The target is a cupin domain-containing protein from the Terrabacteria group. The site lies mostly near its N-terminus, across strands and adjoining loops that mix charged and hydrophobic side chains, and includes a lysine near the C-terminus. The binder is a nanobody. All structures and binding effects described here are computed, not measured.

Target sequence: MKIDFDAIPEERLEHFKDGEGCLVAKRYIDDSVTILNGYLEKGSSIGMHGHIGSTETVYVFKGVGKMICDGVEEPMTAGSVSYCPEGHTHSLVNTGDEPLYFMGVVPKVNGN

Starting nanobody: EVQLVESGGGLVQAGGSLRLSCVASGITFSKYGLAWYRQPPGNERDWVATIWDGGTEYADSVKGRFTVSRDNAKNTLYLQMNSLEPEDTATYYCWDYYHRIWGQGTLVTVSS

Here is the predicted structure of the unmutated complex.
């Protein structure tokens, strides 16, 4: 099924996951997955958090940032993909002067 | 046909409380993310709060004052609004992330 993000209302998620500044996002949420399309404003971050019962894949479209993965920093630019397995932690940080645009996909995983 | 109907709005003095309800027909809430948005007079529709299996999230402007909850047996989403302020004056809408539908809205007016 196609997700039409133009039809999804915008959310301002300030200090998301105890991060800095603002995440501006459109989210599709059901009982199996969250799919987020949005951007981090200049000086903003998604705070450090872990995934239990889920994973996360982040694809950066535009901007300059970093992903901090279990305390290790990795640069994120257009075309970069970061994967956070279950049981691990990460934080996405906008390090540039422009908004950092990305998509996040957070599927639930079975505890089998 | 799928329909969301908000109720519980009205005129309240600053410092007061209201409880909003959003009742769904033609769908079942228990599987999906749900949200409250509000539209102040003459302004854009702003995100207020979201609830799903992963928990709850709030806009900074309402944290500690508003509580989102749901009752799956009654197919109803709630917003408990405490310590109301004049800037909380708005039409309040519920949003279903999966079906991507709005309710018709309920007006809340907070007088000083």
């Amino acid at each position: 099924m196609k997700i039409d993000f133009d039809a999804i209302p915008e959310e301002r998620l300030e200090h998301f996951k105890d991060g800095e500044g603002c995440l501006v996002a459109k989210r599709y949420i059901d009982d199996s997955v969250t799919i987020l399309n949005g951007y981090l404003e200049k000086g903003s971050s998604i705070g450090m958090h872990g995934h239990i019962g889920s994973t996360e894949t982040v694809y950066v479209f535009k901007g300059v940032g970093k992903m901090i993965c279990d305390g290790v920093e990795e640069p994120m630019t257009a075309g970069s993909v970061s994967y956070c397995p279950e049981g691990h932690t990460h934080s996405l940080v906008n390090t540039g002067d422009e908004p950092l645009y990305f998509m996040g996909v957070v599927p639930k995983v079975n505890g089998n | 046909e799928v329909q969301l109907v908000e109720s519980g709005g009205g005129l309240v003095q600053a410092g007061g409380s209201l409880r909003l309800s959003c009742v769904a027909s033609g769908i079942t809430f228990s599987k999906y993310g749900l949200a409250w948005y509000r539209q102040p007079p003459g302004n854009e529709r702003d995100w207020v709060a979201t609830i799903w299996d992963g928990g709850t999230e709030y806009a900074d402007s309402v944290k500690g004052r508003f509580t989102v909850s749901r009752d799956n047996a009654k197919n109803t989403l709630y917003l408990q609004m405490n310590s109301l302020e004049p800037e909380d004056t708005a039409t309040y809408y519920c949003w279903d992330y999966y079906h991507r539908i709005w309710g018709q809205g309920t007006l809340v007016t907070v007088s000083s």

Residues are numbered sequentially along each chain, without an antibody numbering scheme. Each round makes a change to the working design, the best one so far, and is judged against it.

Round 1. Is the predicted effect of D53N on affinity positive, negative or null?

Result: Negative. In CDR2, the binder's D53 forms a salt bridge with target K108. Asparagine is similar in size but neutral, and only grazes target D31 and K108, which suggests that the charge matters. D53 stays.

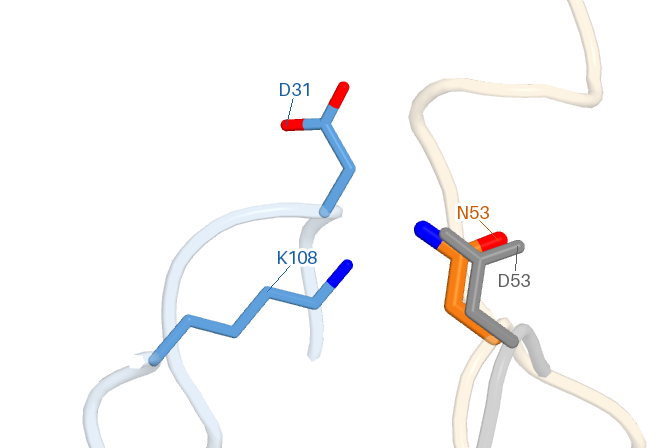
D53N beside target D31 and K108, with the old side chain in gray, the new one in orange and target residues in blue. Dashes in these pictures mark polar contacts in a single prediction; a bond that most other predictions lack is treated as absent in the text.

Round 2. What would you expect H99N to do to the strength of binding, if anything?

Result: It is predicted to weaken it. Neither histidine nor asparagine at this CDR3 position makes a lasting contact with the target, so the contacts do not explain the loss. H99 is kept.

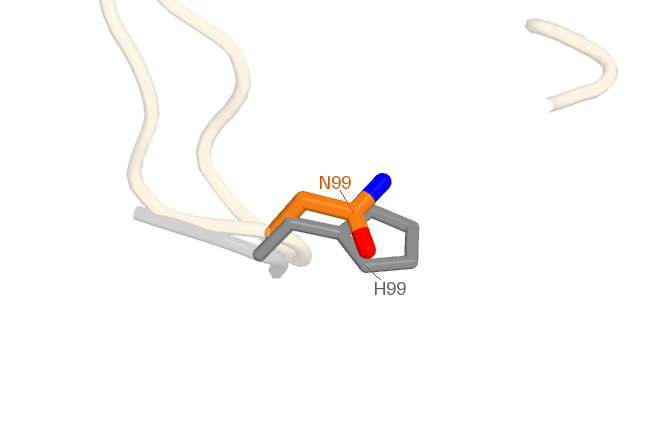
H99N, with no target residue near enough to be drawn.

Round 3. How would you summarise the binding consequence of D53G?

Result: Greatly reduced binding is predicted. Glycine removes the side chain that pairs with target K108, and the variant cannot be placed reliably on the target. Added flexibility in CDR2 may compound the loss of charge. The change is dropped.

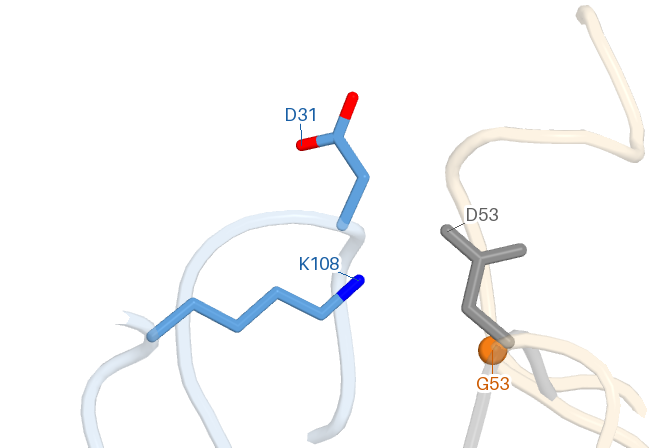
D53G laid onto the earlier design's pose, near target D31 and K108.

Round 4. Is Y97S positive, negative or null for modelled affinity?

Result: Strongly negative. Y97, in CDR3, hydrogen-bonds to target E11 and rests against E11, R27 and I29. With serine, no dependable binding arrangement emerges, plausibly because it is too short to reach E11 or fill the space left by the ring. The working design is unchanged.

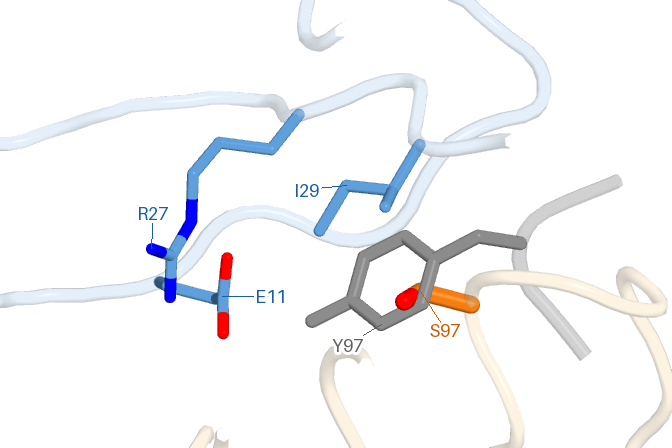
Y97S with target E11, R27 and I29.

Round 5. What, if anything, should D53L do to binding strength?

Result: It is expected to weaken it greatly. Leucine puts a hydrophobic group where aspartate meets the charge of target K108, and the structure of the complex becomes uncertain. Asparagine, glycine and leucine all give up that salt bridge, a likely common cause of their losses. D53 remains.

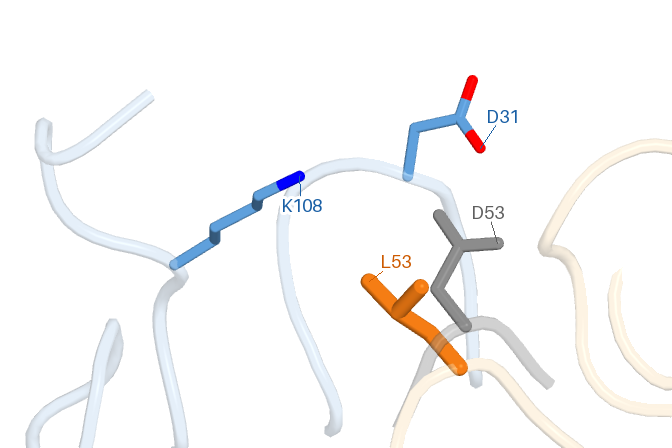
D53L with target D31 and K108.

Round 6. In brief, what does G33I mean for binding?

Result: Much weaker predicted binding. The binder's G33, in CDR1, just brushes target I29, and the isoleucine variant finds no convincing fit. A branched side chain may simply lack room where the loop approaches the target. Glycine stays.

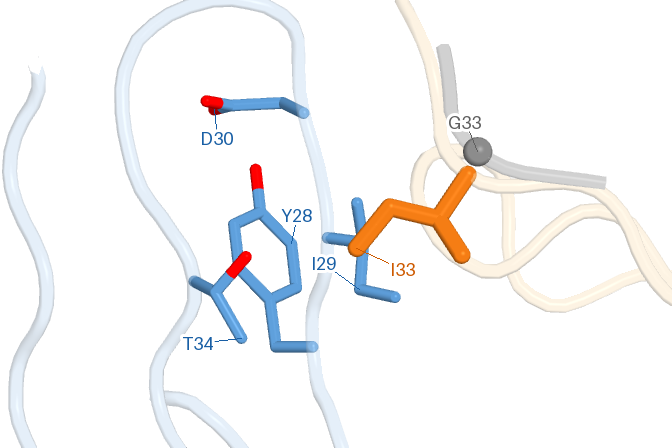
G33I laid onto the earlier design's pose, with target Y28, I29, D30 and T34.

Round 7. Is the computed effect of Y98R on affinity positive, negative or null?

Result: Strongly positive. In CDR3, Y98 lies against target Y28 and D30. Arginine gives up the Y28 contact, stays against D30 and adds a salt bridge with target D31. A long, positive side chain appears to suit this acidic loop better than an aromatic ring does. Y98R enters the working design.

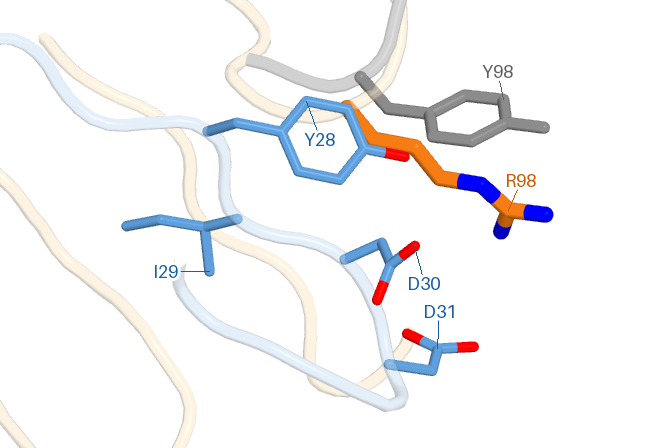
Y98R with target Y28, I29, D30 and D31.

Round 8. What would you expect Y32G to do to binding?

Result: It is predicted to strengthen it. Y32, in CDR1, leans on target D30 and makes a backbone hydrogen bond to target D31. Glycine keeps the bond but loses the packing, and the binder's W52 also loses touch with target I29. These losses do not explain the gain, though a smaller, more flexible residue might let the loop settle more easily. Y32G is carried forward with Y98R.

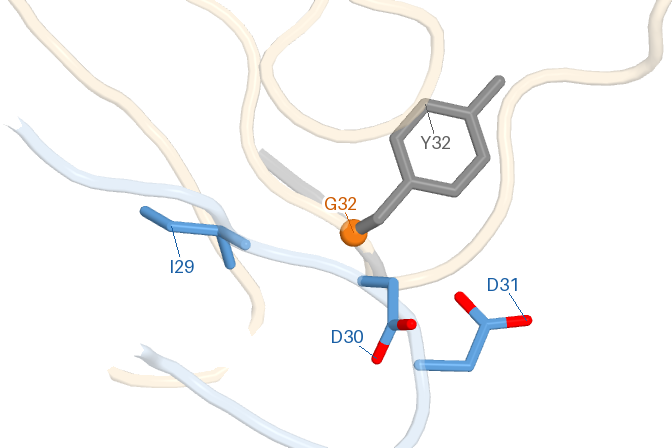
Y32G with target I29, D30 and D31.

Round 9. How would you sum up the effect of Y97G on binding?

Result: Sharply reduced binding is predicted. Glycine has no side chain to replace the tyrosine's hydrogen bond to target E11 or its packing against E11, R27 and I29, and no trustworthy complex is obtained. As with serine, the position seems to need more reach. The change is discarded.

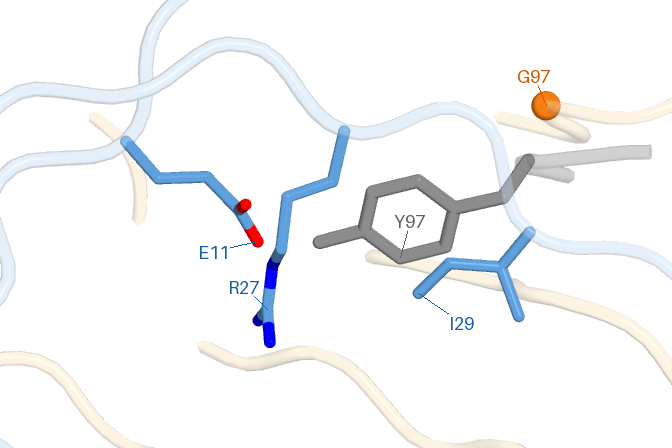
Y97G with target E11, R27 and I29.

Round 10. Does Y97K have a positive, negative or null effect on predicted affinity?

Result: Positive. Lysine replaces the hydrogen bond to target E11 with a salt bridge, still lies against target I29, and forms a backbone-to-backbone hydrogen bond with it. Its charge also comes close to the like charge of target R27, a cost that seems to be outweighed.

The surrounding interface shifts. The binder's G33 gains a backbone bond with target I29 while R98 loses its own, W52 returns to I29, and framework Y37 settles against target E10. Binder K31 and G32 each give up a backbone hydrogen bond to target D31. The benefit may come from this rearrangement as well as from the new charge pair. The working design is now Y32G+Y97K+Y98R.

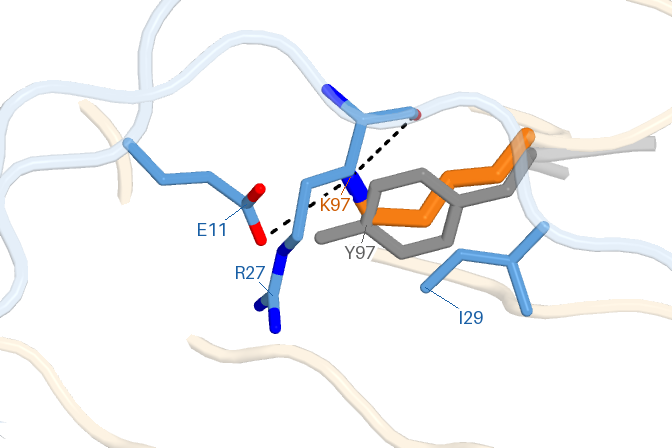
Y97K with target E11, R27 and I29.

Round 11. What is K97Q likely to do to the strength of binding?

Result: It is expected to weaken it. Glutamine still touches target I29 and reaches E11, but with a hydrogen bond in place of the salt bridge. The binder's E57 also loses its salt bridge with target R27, although it no longer sits near the like charge of E11. New hydrogen bonds from binder S30, K31 and G32 to target D31 apparently do not make up for the lost charge pairs. K97 stays.

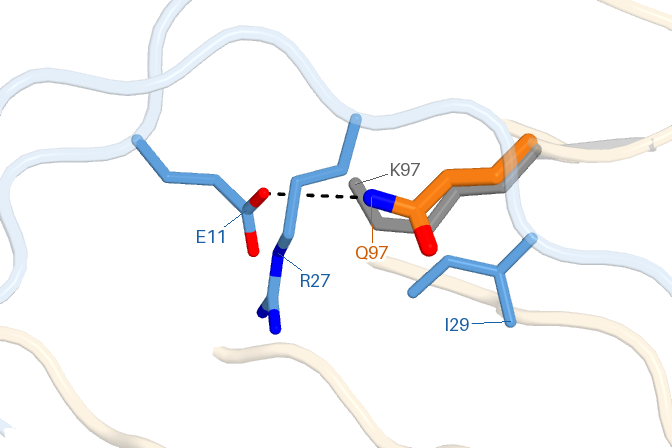
K97Q with target E11, R27 and I29.

Round 12. What is the binding consequence of K31R, in short?

Result: Essentially unaltered predicted binding. In CDR1, the binder's K31 rests against target D31 and bonds with it backbone to backbone. Arginine loses the packing but also hydrogen-bonds to D31 through its backbone, which may be why swapping these positive side chains matters little. K31 is kept.

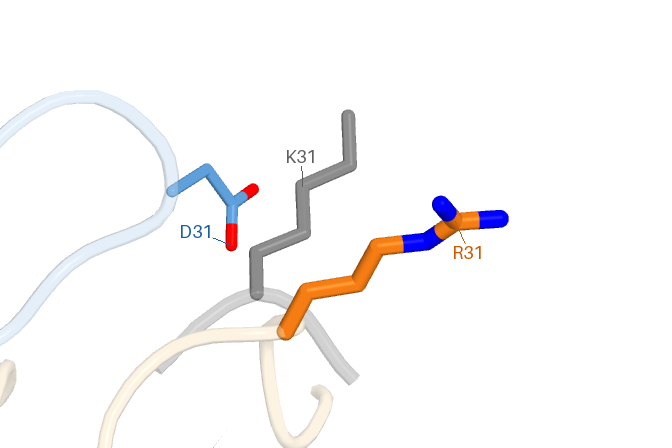
The binder's K31R beside target D31.

Round 13. Is the modelled effect of G33E on affinity positive, negative or null?

Result: Strongly negative. The backbone of G33 now hydrogen-bonds to that of target I29. With glutamate here, the binder has no well-defined position on the target. As with isoleucine, added bulk may prevent a close approach. The change is dropped.

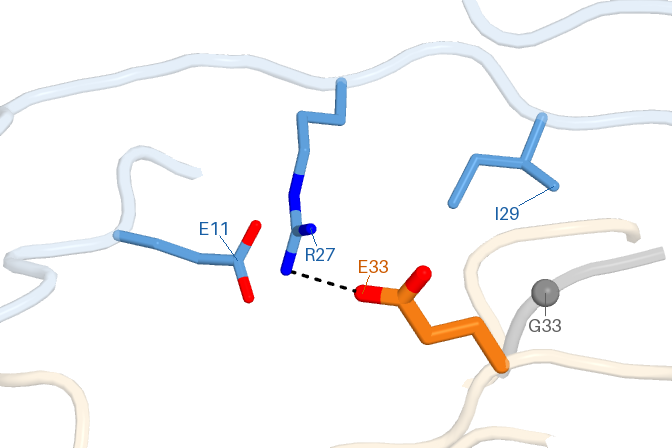
G33E with target E11, R27 and I29.

Round 14. What would you expect G33F to do to binding, if anything?

Result: It is predicted to weaken it severely. Phenylalanine brings a large ring to the point of backbone contact with target I29, and no reliable complex results. Branched, acidic and aromatic replacements all fare badly, suggesting a need for glycine's small size or its backbone freedom. G33 remains.

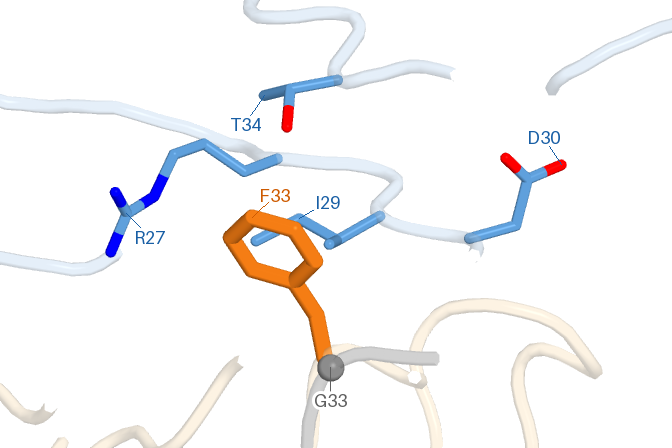
G33F laid onto the earlier design's pose, with target R27, I29, D30 and T34.

Round 15. How would you summarise what G32D does to binding?

Result: Greatly reduced binding is computed. G32 only skims target I29 and D30. Aspartate contacts I29 and forms a salt bridge with target K108, while the binder's R98 regains a salt bridge with target D31 that the working design now lacks. However, the new negative charge sits near that same D31. Binder G33 also loses its backbone bond with I29, and binder K31 and Y37 lose their packing against target D31 and E10, respectively. Repulsion and a disturbed fit probably outweigh the added salt bridges. G32 stays.

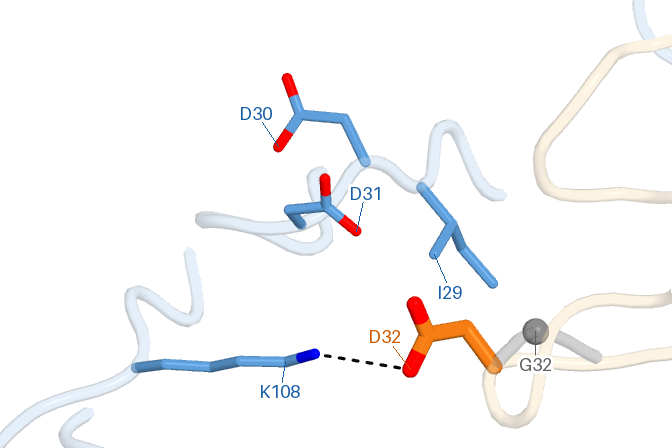
G32D, with the old binder laid onto the new pose, among target I29, D30, D31 and K108.

Round 16. Is K97R positive, negative or null for predicted affinity?

Result: Strongly negative. Lysine pairs with target E11 and holds close to I29, whereas the arginine variant yields no credible placement. Since the charge is unchanged, shape is the likely cause: the broad guanidinium group may fit poorly beside the positive target R27, where neutral tyrosine is accommodated. K97 is retained.

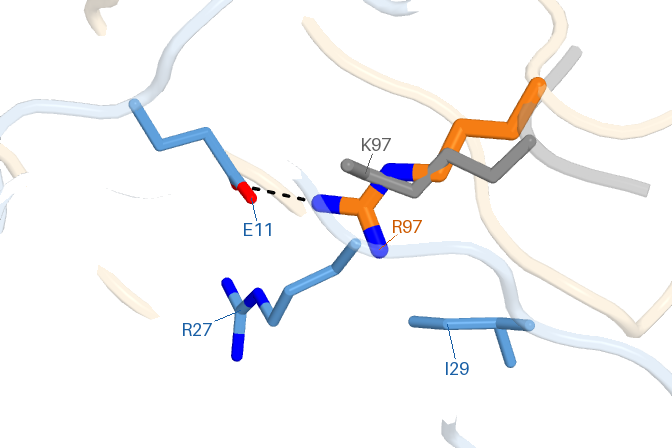
K97R with target E11, R27 and I29.

Round 17. What should G32Y do to the strength of binding, if anything?

Result: Little or nothing, by prediction. The restored tyrosine lies against target D30 and makes a backbone hydrogen bond to target D31. Binder S30 and K31 also gain hydrogen bonds to D31, though K31 loses its packing there. Glycine's advantage in round 8 is no longer evident with K97 present, so the value of a change can depend on the rest of the design. G32 is kept.

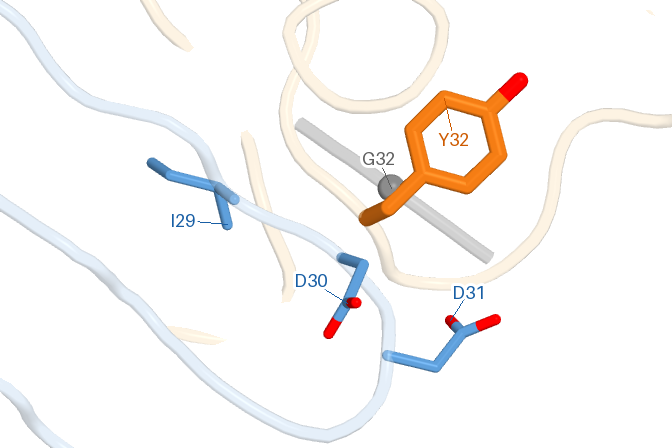
G32Y with target I29, D30 and D31.

Round 18. What does W52Y mean for binding?

Result: About the same predicted binding. Tryptophan and tyrosine at this CDR2 position both rest against target I29, so either ring seems able to cover that hydrophobic side chain. W52 stays.

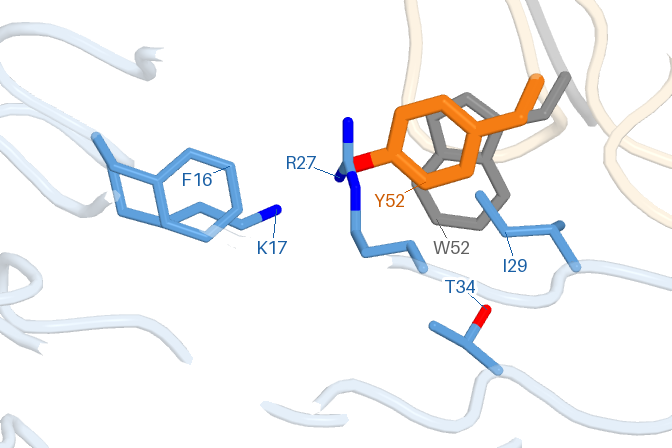
W52Y with target F16, K17, R27, I29 and T34.

The best design overall is Y32G+Y97K+Y98R. It is predicted to bind far better than the starting nanobody, and its interface is modelled with confidence.

Final sequence: EVQLVESGGGLVQAGGSLRLSCVASGITFSKGGLAWYRQPPGNERDWVATIWDGGTEYADSVKGRFTVSRDNAKNTLYLQMNSLEPEDTATYYCWDKRHRIWGQGTLVTVSS

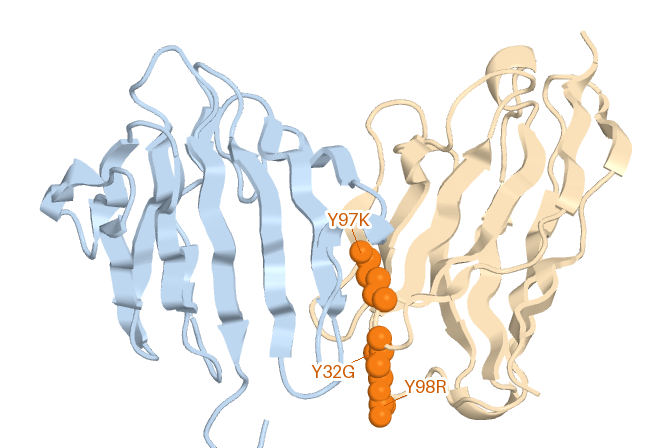
The whole final complex, with the target in pale blue, the binder in pale orange and the side chains that differ from the start as orange spheres.

Against this target, the predictions favor a binder that brings its backbone close to target I29 and matches the surrounding charges. They prefer lysine at binder position 97, facing target E11, and aspartate at 53, facing target K108. Arginine at 98 suits the target's acidic D30 and D31 loop, although in the final complex it keeps only its packing against D30. Position 33 favors glycine, whose backbone joins that of K97 in bonding to target I29.

Other contacts support the modelled interface but are untested by any change. The binder's aromatic Y37, W95 and W102 gather around target P9, while W47 and T50 hydrogen-bond to target E11. Binder E57 pairs with target R27, and R100 lies against target I8 and Y28.

The predictions leave room for lysine or arginine at binder position 31, tryptophan or tyrosine at 52, and glycine or tyrosine at 32 once K97 is present. They argue against added bulk at 33, aspartate at 32, loss of the negative charge at 53 and, for reasons the contacts do not reveal, asparagine at 99. At 97, glutamine falls short of lysine, and serine, glycine and even the like-charged arginine carry large predicted penalties.